Student: The target is an HTH asnC-type domain-containing protein, with this sequence: MHDTYRPDAADRKLLDLLQTNARITIEALSEAAGLSTSATHRRLQRLRDQRIILGDIAVLDPRKLGNPITLLVELELERDRPELMPALQAWIAATPSVQQAWQVTGRGDLMLVVVAGSVEDFDALMERMMEHNRNIRKFTTSVALKTLKRGLRLPLPQAG

The starting minibinder is: MSDEEEAEMVRRELEDELARIGYKMIEFKVRPRPDDNIIWFTATLQNVETGQIVERSVGIRVRR

Modelled complex:
Amino acid sequence: MHDTYRPDAADRKLLDLLQTNARITIEALSEAAGLSTSATHRRLQRLRDQRIILGDIAVLDPRKLGNPITLLVELELERDRPELMPALQAWIAATPSVQQAWQVTGRGDLMLVVVAGSVEDFDALMERMMEHNRNIRKFTTSVALKTLKRGLRLPLPQAG
Amino acid sequence: MSDEEEAEMVRRELEDELARIGYKMIEFKVRPRPDDNIIWFTATLQNVETGQIVERSVGIRVRR
Repeated sequence: MHDTYRPDAADRKLLDLLQTNARITIEALSEAAGLSTSATHRRLQRLRDQRIILGDIAVLDPRKLGNPITLLVELELERDRPELMPALQAWIAATPSVQQAWQVTGRGDLMLVVVAGSVEDFDALMERMMEHNRNIRKFTTSVALKTLKRGLRLPLPQAG
Repeated sequence: MSDEEEAEMVRRELEDELARIGYKMIEFKVRPRPDDNIIWFTATLQNVETGQIVERSVGIRVRR
């Protein structure tokens, strides 16, 4: 049984604004959503309690913080070793340089977004990955040459 | 598949993909690691307009 949250018009407005700037004031949120500040506060608390809003994070400028390299890593897995998948997932979750990881359709089995401070750091990370995760048959890297867009914005479902 | 066949397949795949965005392969190295049975390929690519150099790698676990 799935519970699919369908935001009403006010929740849609709050979520859209918060996805742009989480530091927006309660007053500005209330005005945009057409709510009192107390009603806005209750809605925001509910959205956090129900884990619609998972948290807040700072977005950093990589160019000012060492200009790390971003790599897309395709992983092809050994299909006959499914018992090793939980360990691979745990390794991914515990590895900060792996910024994102996806199980995908298509050519590979997993797609990772890796951010490393240097080529040497990346090479060492790939060596550790292959040593710790014996179900990985092949990795292929693509270096991100230019950042065209980076973001976490979600399109919101239609009001129910 | 032999190591040479794997290397040629990897080289061709990388070369084909990157030619579409204006890079040519100027070097391709094979760095096998016998103790891990992992063959490590490194490709050095050059942007044909700007001369920018980029390196990519592929690692493949092979049977013992």

Where does it sit?

Tutor: Its third strand pairs with a target strand around F139 and T141, while its sheet faces the target helix carrying D123, E127 and M130. All structures and binding outcomes here are computed predictions, not measurements.

Student: I need a binder at least as good as the start. Does Y23F with D36I clear that bar?

Tutor: Yes, it is predicted to surpass it and becomes the working design. Binder position 23 still rests against target L145. In a binder loop, D36 has no lasting contact, whereas I36 reaches target E131, though binder R33 stops packing against target E127. Removing a negative charge near a glutamate may help, but neither mutation is tested alone.

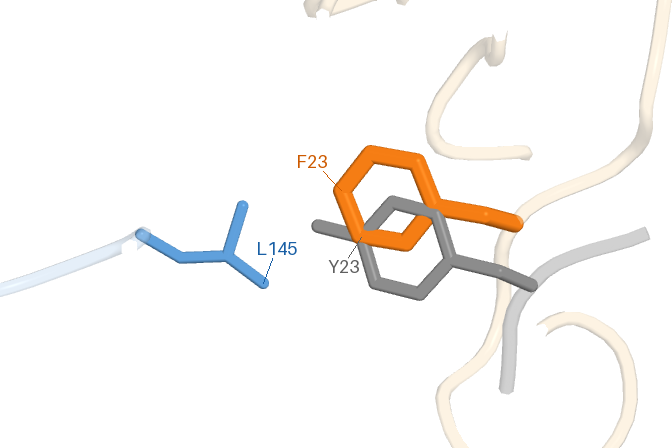
Y23F beside target L145, with the old side chain gray, the new one orange and target residues blue. Dashes in these pictures mark polar contacts in a single prediction; the text follows the consensus of the predictions, so the two can differ.

Student: How is binding affected by I60Q with R61P?

Tutor: Negatively, in the prediction. Position 60 still touches target K138. Binder R61, however, hydrogen-bonds to the backbone of target M130, N133, R134, I136 and R137, and proline, lacking any donor, only leans on M130. Binder R63 also loses its salt bridges to target E78 and D80.

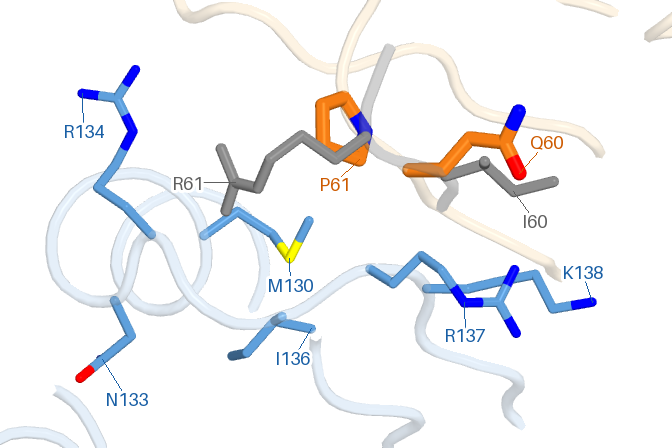
R61P and I60Q with target M130, N133, R134, I136, R137 and K138.

Student: Does binding survive E55T with S57L intact?

Tutor: Yes, it is predicted to stay about level, so the working design stands. Position 55 only grazes the target either way. L57 keeps the backbone bonds to target T141 and adds packing against F122, D123, M126 and F139, while binder W40 leaves target D123. More contact need not mean a better design.

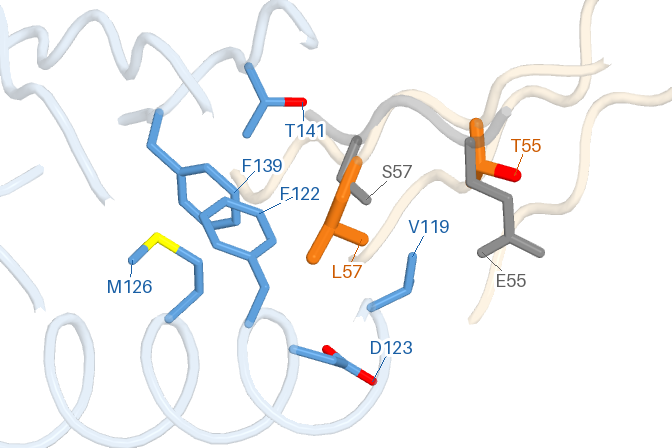
S57L and E55T with target V119, F122, D123, M126, F139 and T141.

Student: What is W40F likely to do to binding?

Tutor: It is expected to enhance it, and is carried forward. The smaller ring keeps target E127 and F139, trading D123 and M126 for M130. Binder R31 and R33 gain salt bridges to target E127 and E131, and binder E55 meets target V119, suggesting that the sheet settles better against the helix.

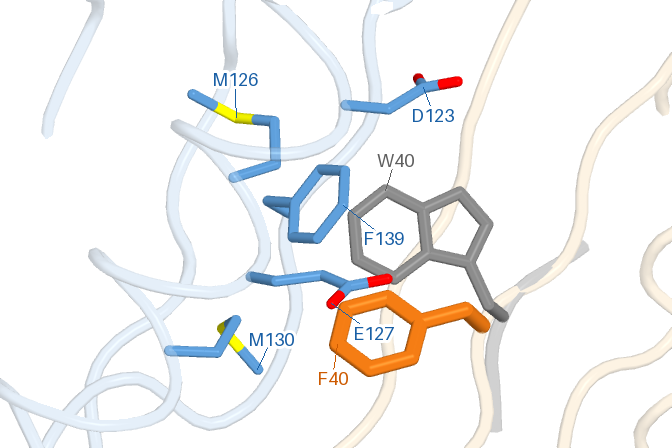
W40F with target D123, M126, E127, M130 and F139.

Student: True or false: compared with the working design, I38M changes binding very little.

Tutor: False; predicted binding deteriorates. Both side chains touch target M130, so the contacts don't explain it. Perhaps a beta-branched residue suits this strand better than flexible methionine.

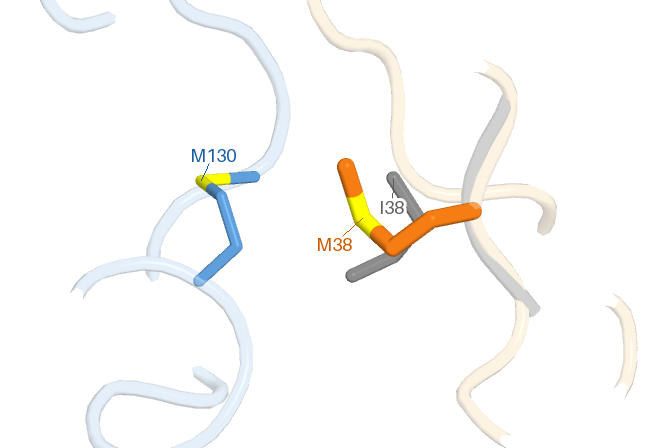
I38M beside target M130.

Student: I'm curious whether G59V leaves the target bound more firmly.

Tutor: No, far less firmly, as modelled. The backbone bond to target F139 remains, but valine now lies against target M130 and F139, and binder F40 loses F139. Glycine probably leaves room for those rings to meet.

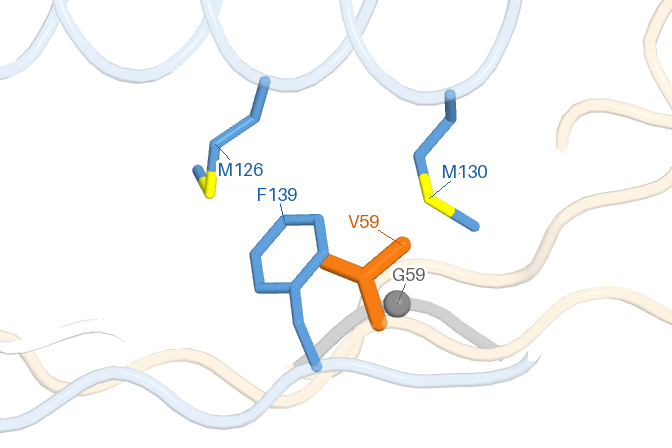
G59V with target M126, M130 and F139.

Student: Does F40Q at least match the working design?

Tutor: No, it is predicted to fall short. Glutamine hydrogen-bonds to target D123 and still touches F139, but gives up E127 and M130. New polar contacts apparently cannot replace a ring on this largely hydrophobic patch.

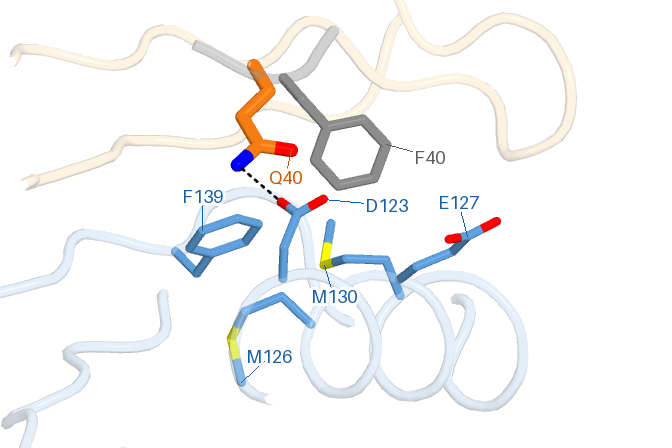
F40Q with target D123, M126, E127, M130 and F139.

Student: How is binding affected by R31H?

Tutor: It isn't, really, by prediction, and R31 stays. Histidine loses the salt bridge to target E127 and finds no stable partner, so that bridge seems dispensable.

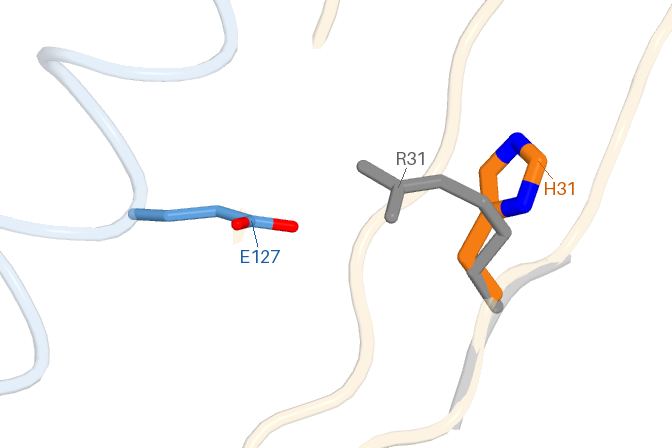
R31H near target E127.

Student: Does binding survive R31P intact?

Tutor: No, predicted binding weakens greatly, and the binder cannot be placed reliably. Since histidine loses the same salt bridge harmlessly, proline probably disrupts the binder's first strand.

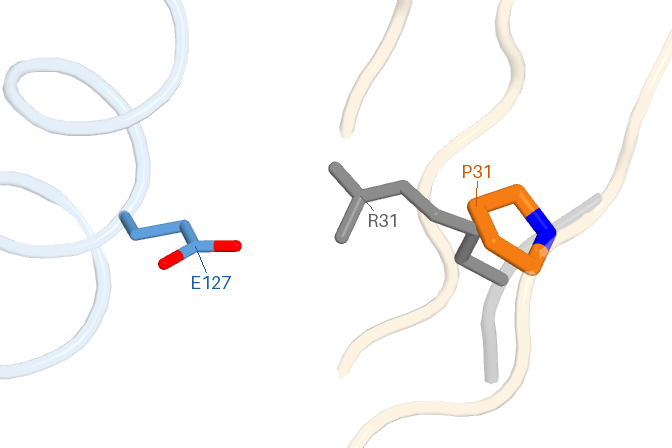
R31P with target E127.

Student: What is V58Q likely to do?

Tutor: Likely nothing, the prediction says, so V58 stays. Valine lies across target K138 and T140, whereas glutamine keeps only T140, and binder V54 slips off target L145. Those contacts appear to matter little.

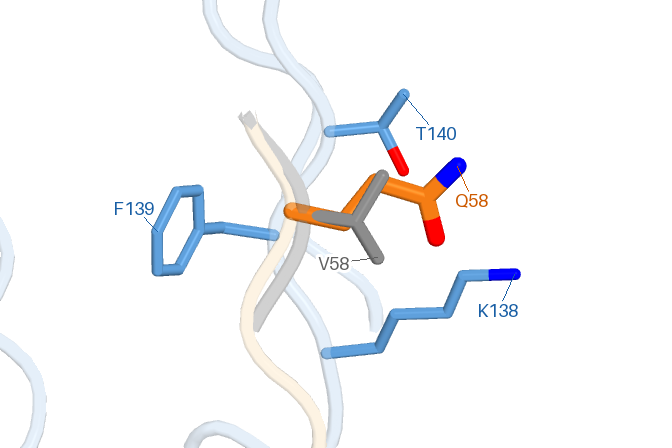
V58Q with target K138, F139 and T140.

Student: True or false: L45F changes binding very little.

Tutor: False; predicted binding improves greatly, and F45 joins the working design. Neither residue, on the binder's second strand, makes lasting contact with the target. Binder R56 gains packing against target T141 and S142, and binder V54 loses target L145, which hardly explains so large a gain. The ring may support the binder's own fold.

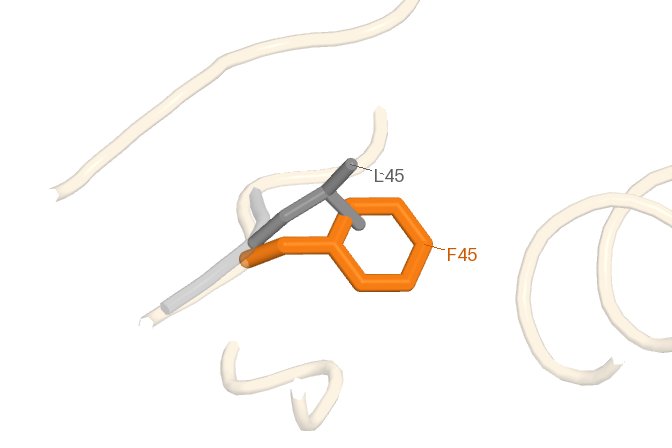
L45F, with no target residue near enough to draw.

Student: Does R56A leave the target bound more firmly?

Tutor: No, less firmly, as computed. Arginine hydrogen-bonds to the backbone of target T141 and lies along T141 and S142. Alanine merely brushes T141 and V143, and seems too short to reinforce the strand pairing.

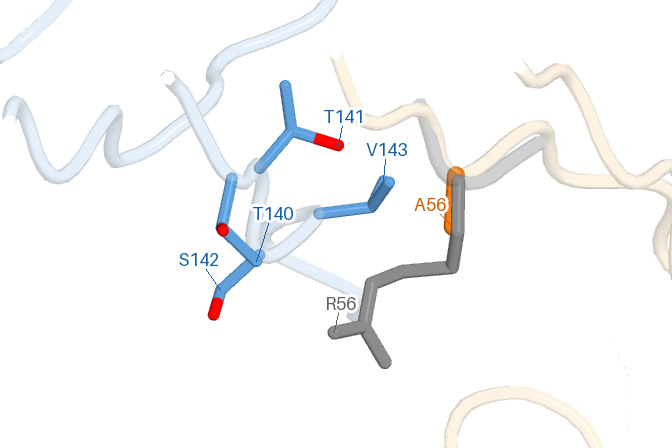
R56A with target T140, T141, S142 and V143.

Student: Does L18M with I38T clear the bar set by the working design?

Tutor: Yes, it is predicted to surpass it, and both mutations are kept. Position 18, in the binder's helix, has no regular target contact before or after. T38 still touches target M130, and binder I36 gains target M130 and R134, although binder R56 loses its packing against target T141 and S142. A smaller residue at 38 might let the loop approach, but this step cannot divide the credit.

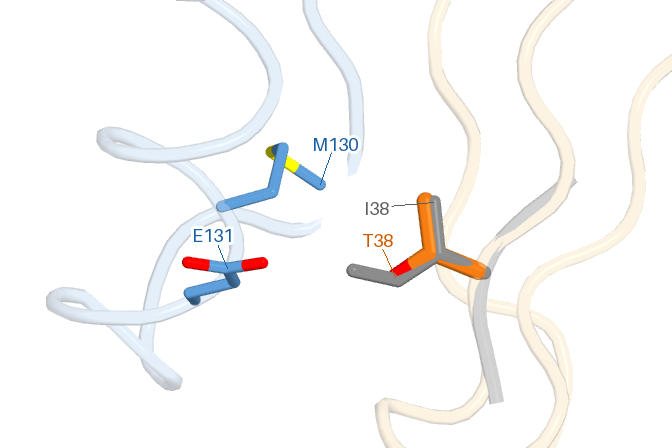
I38T with target M130 and E131.

Student: How is binding affected by I60Q alone?

Tutor: Hardly at all, in the prediction, so I60 stays. Glutamine also rests against target K138, though binder T38 loses target M130. This points to R61P as the likely cause of the earlier paired loss.

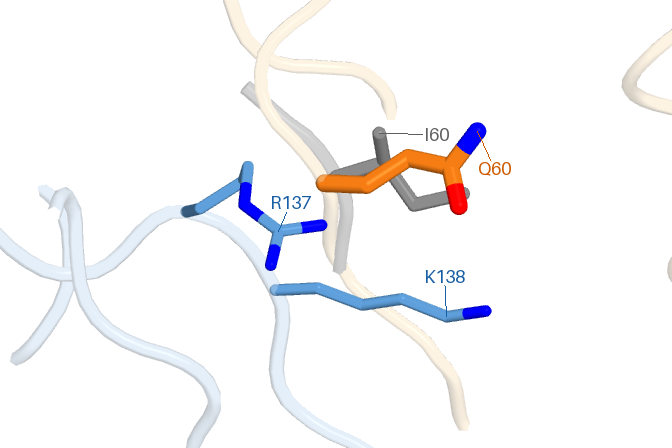
I60Q with target R137 and K138.

Student: Does binding survive S57V with R61E?

Tutor: Not intact; it is predicted to weaken. V57 keeps the bonds to target T141 and adds contact with F139. E61 keeps its backbone pairing with target R137 but loses the hydrogen bonds to M130, N133 and I136, and brings negative charge near target E78. Binder I36 also loses target M130 and R134. The charge reversal is the likelier cause, though it isn't isolated.

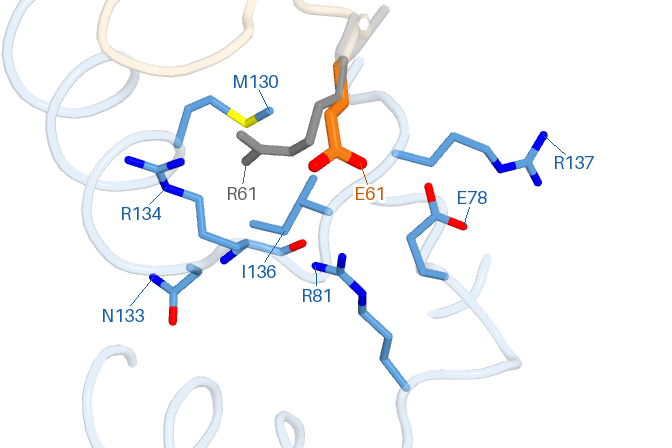
R61E with target E78, M130, N133, R134, I136 and R137.

Student: What is E55D with R56K likely to do?

Tutor: It is expected to diminish binding. D55 still touches target V119, and K56 still bonds to the backbone of target T141. Binder S57 gains a hydrogen bond to target D123, but binder V54 and V58 lose target V143 and K138, respectively. The strand may shift, and neither mutation can be singled out.

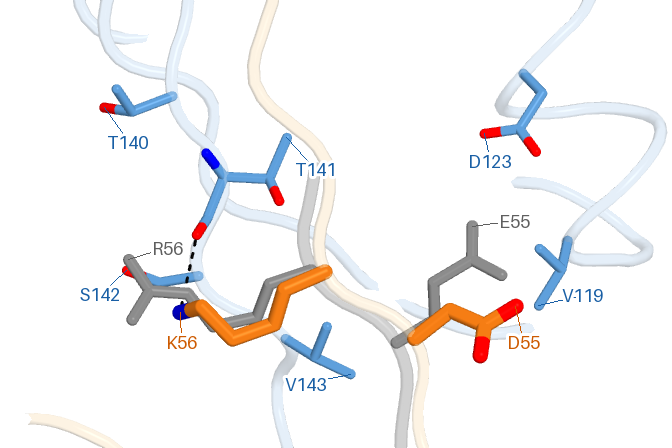
R56K and E55D with target V119, D123, T141 and V143.

Student: True or false: G59I with I60E changes binding very little.

Tutor: False; predicted binding deteriorates sharply, despite a new salt bridge from E60 to target K138. Like valine before it, I59 presses against target M130 and F139 while binder F40 loses F139, which again suggests crowding.

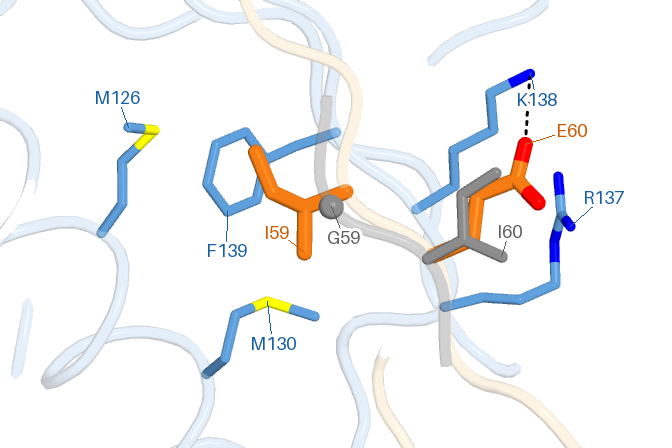
G59I and I60E with target M126, M130, R137, K138 and F139.

Student: I wonder whether R31Y with V54M holds the target more firmly.

Tutor: No, less firmly, as modelled. Tyrosine forfeits the salt bridge to target E127, while M54 keeps target V143 and adds L145. Losing that bridge is tolerated with histidine, so the contacts leave this decline unexplained.

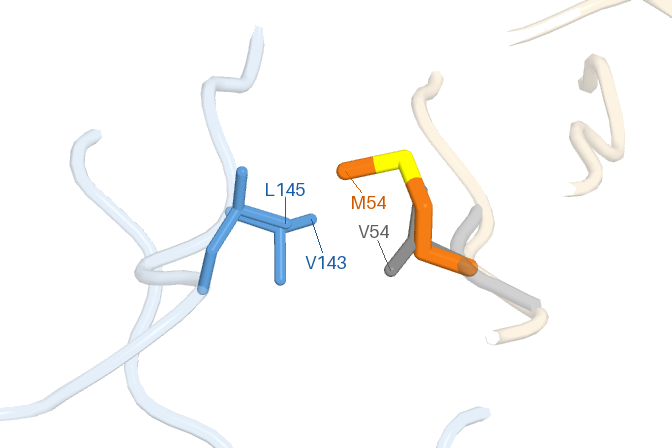
V54M with target V143 and L145.

Student: Which design is best overall?

Tutor: The one carrying L18M, Y23F, D36I, I38T, W40F and L45F. It has a confidently modelled interface and is predicted to bind far better than the start: MSDEEEAEMVRRELEDEMARIGFKMIEFKVRPRPDINTIFFTATFQNVETGQIVERSVGIRVRR

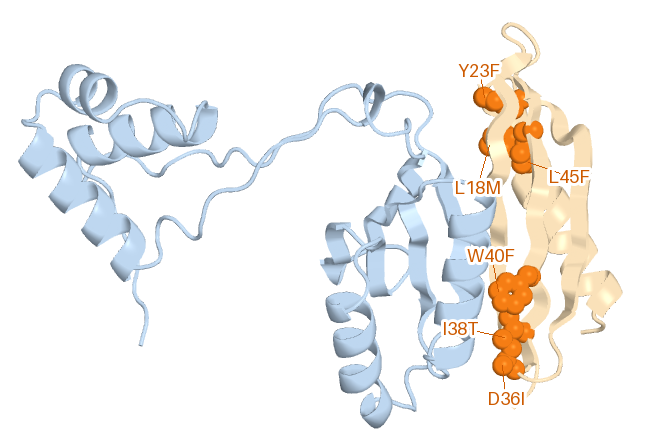
The final complex, with the target pale blue, the binder pale orange and side chains that differ from the start as orange spheres.

Student: So what does this target want from a binder?

Tutor: The predictions favor a strand pairing through binder positions 57, 59 and 61 with target T141, F139 and R137. They favor glycine at 59, leaving room for phenylalanine at 40 against target M130 and F139, and arginines at 56 and 61 to bond with the target's backbone. Phenylalanine at 45 seems to help indirectly. Isoleucine at 36 and threonine at 38 suit the surface near target M130, though each arrives with another mutation.

Binder positions 58 and 60 tolerate glutamine, and 31 tolerates histidine. The predictions argue against bulk at 59, glutamine at 40, methionine at 38, alanine at 56, proline at 31 and, probably, proline or negative charge at 61.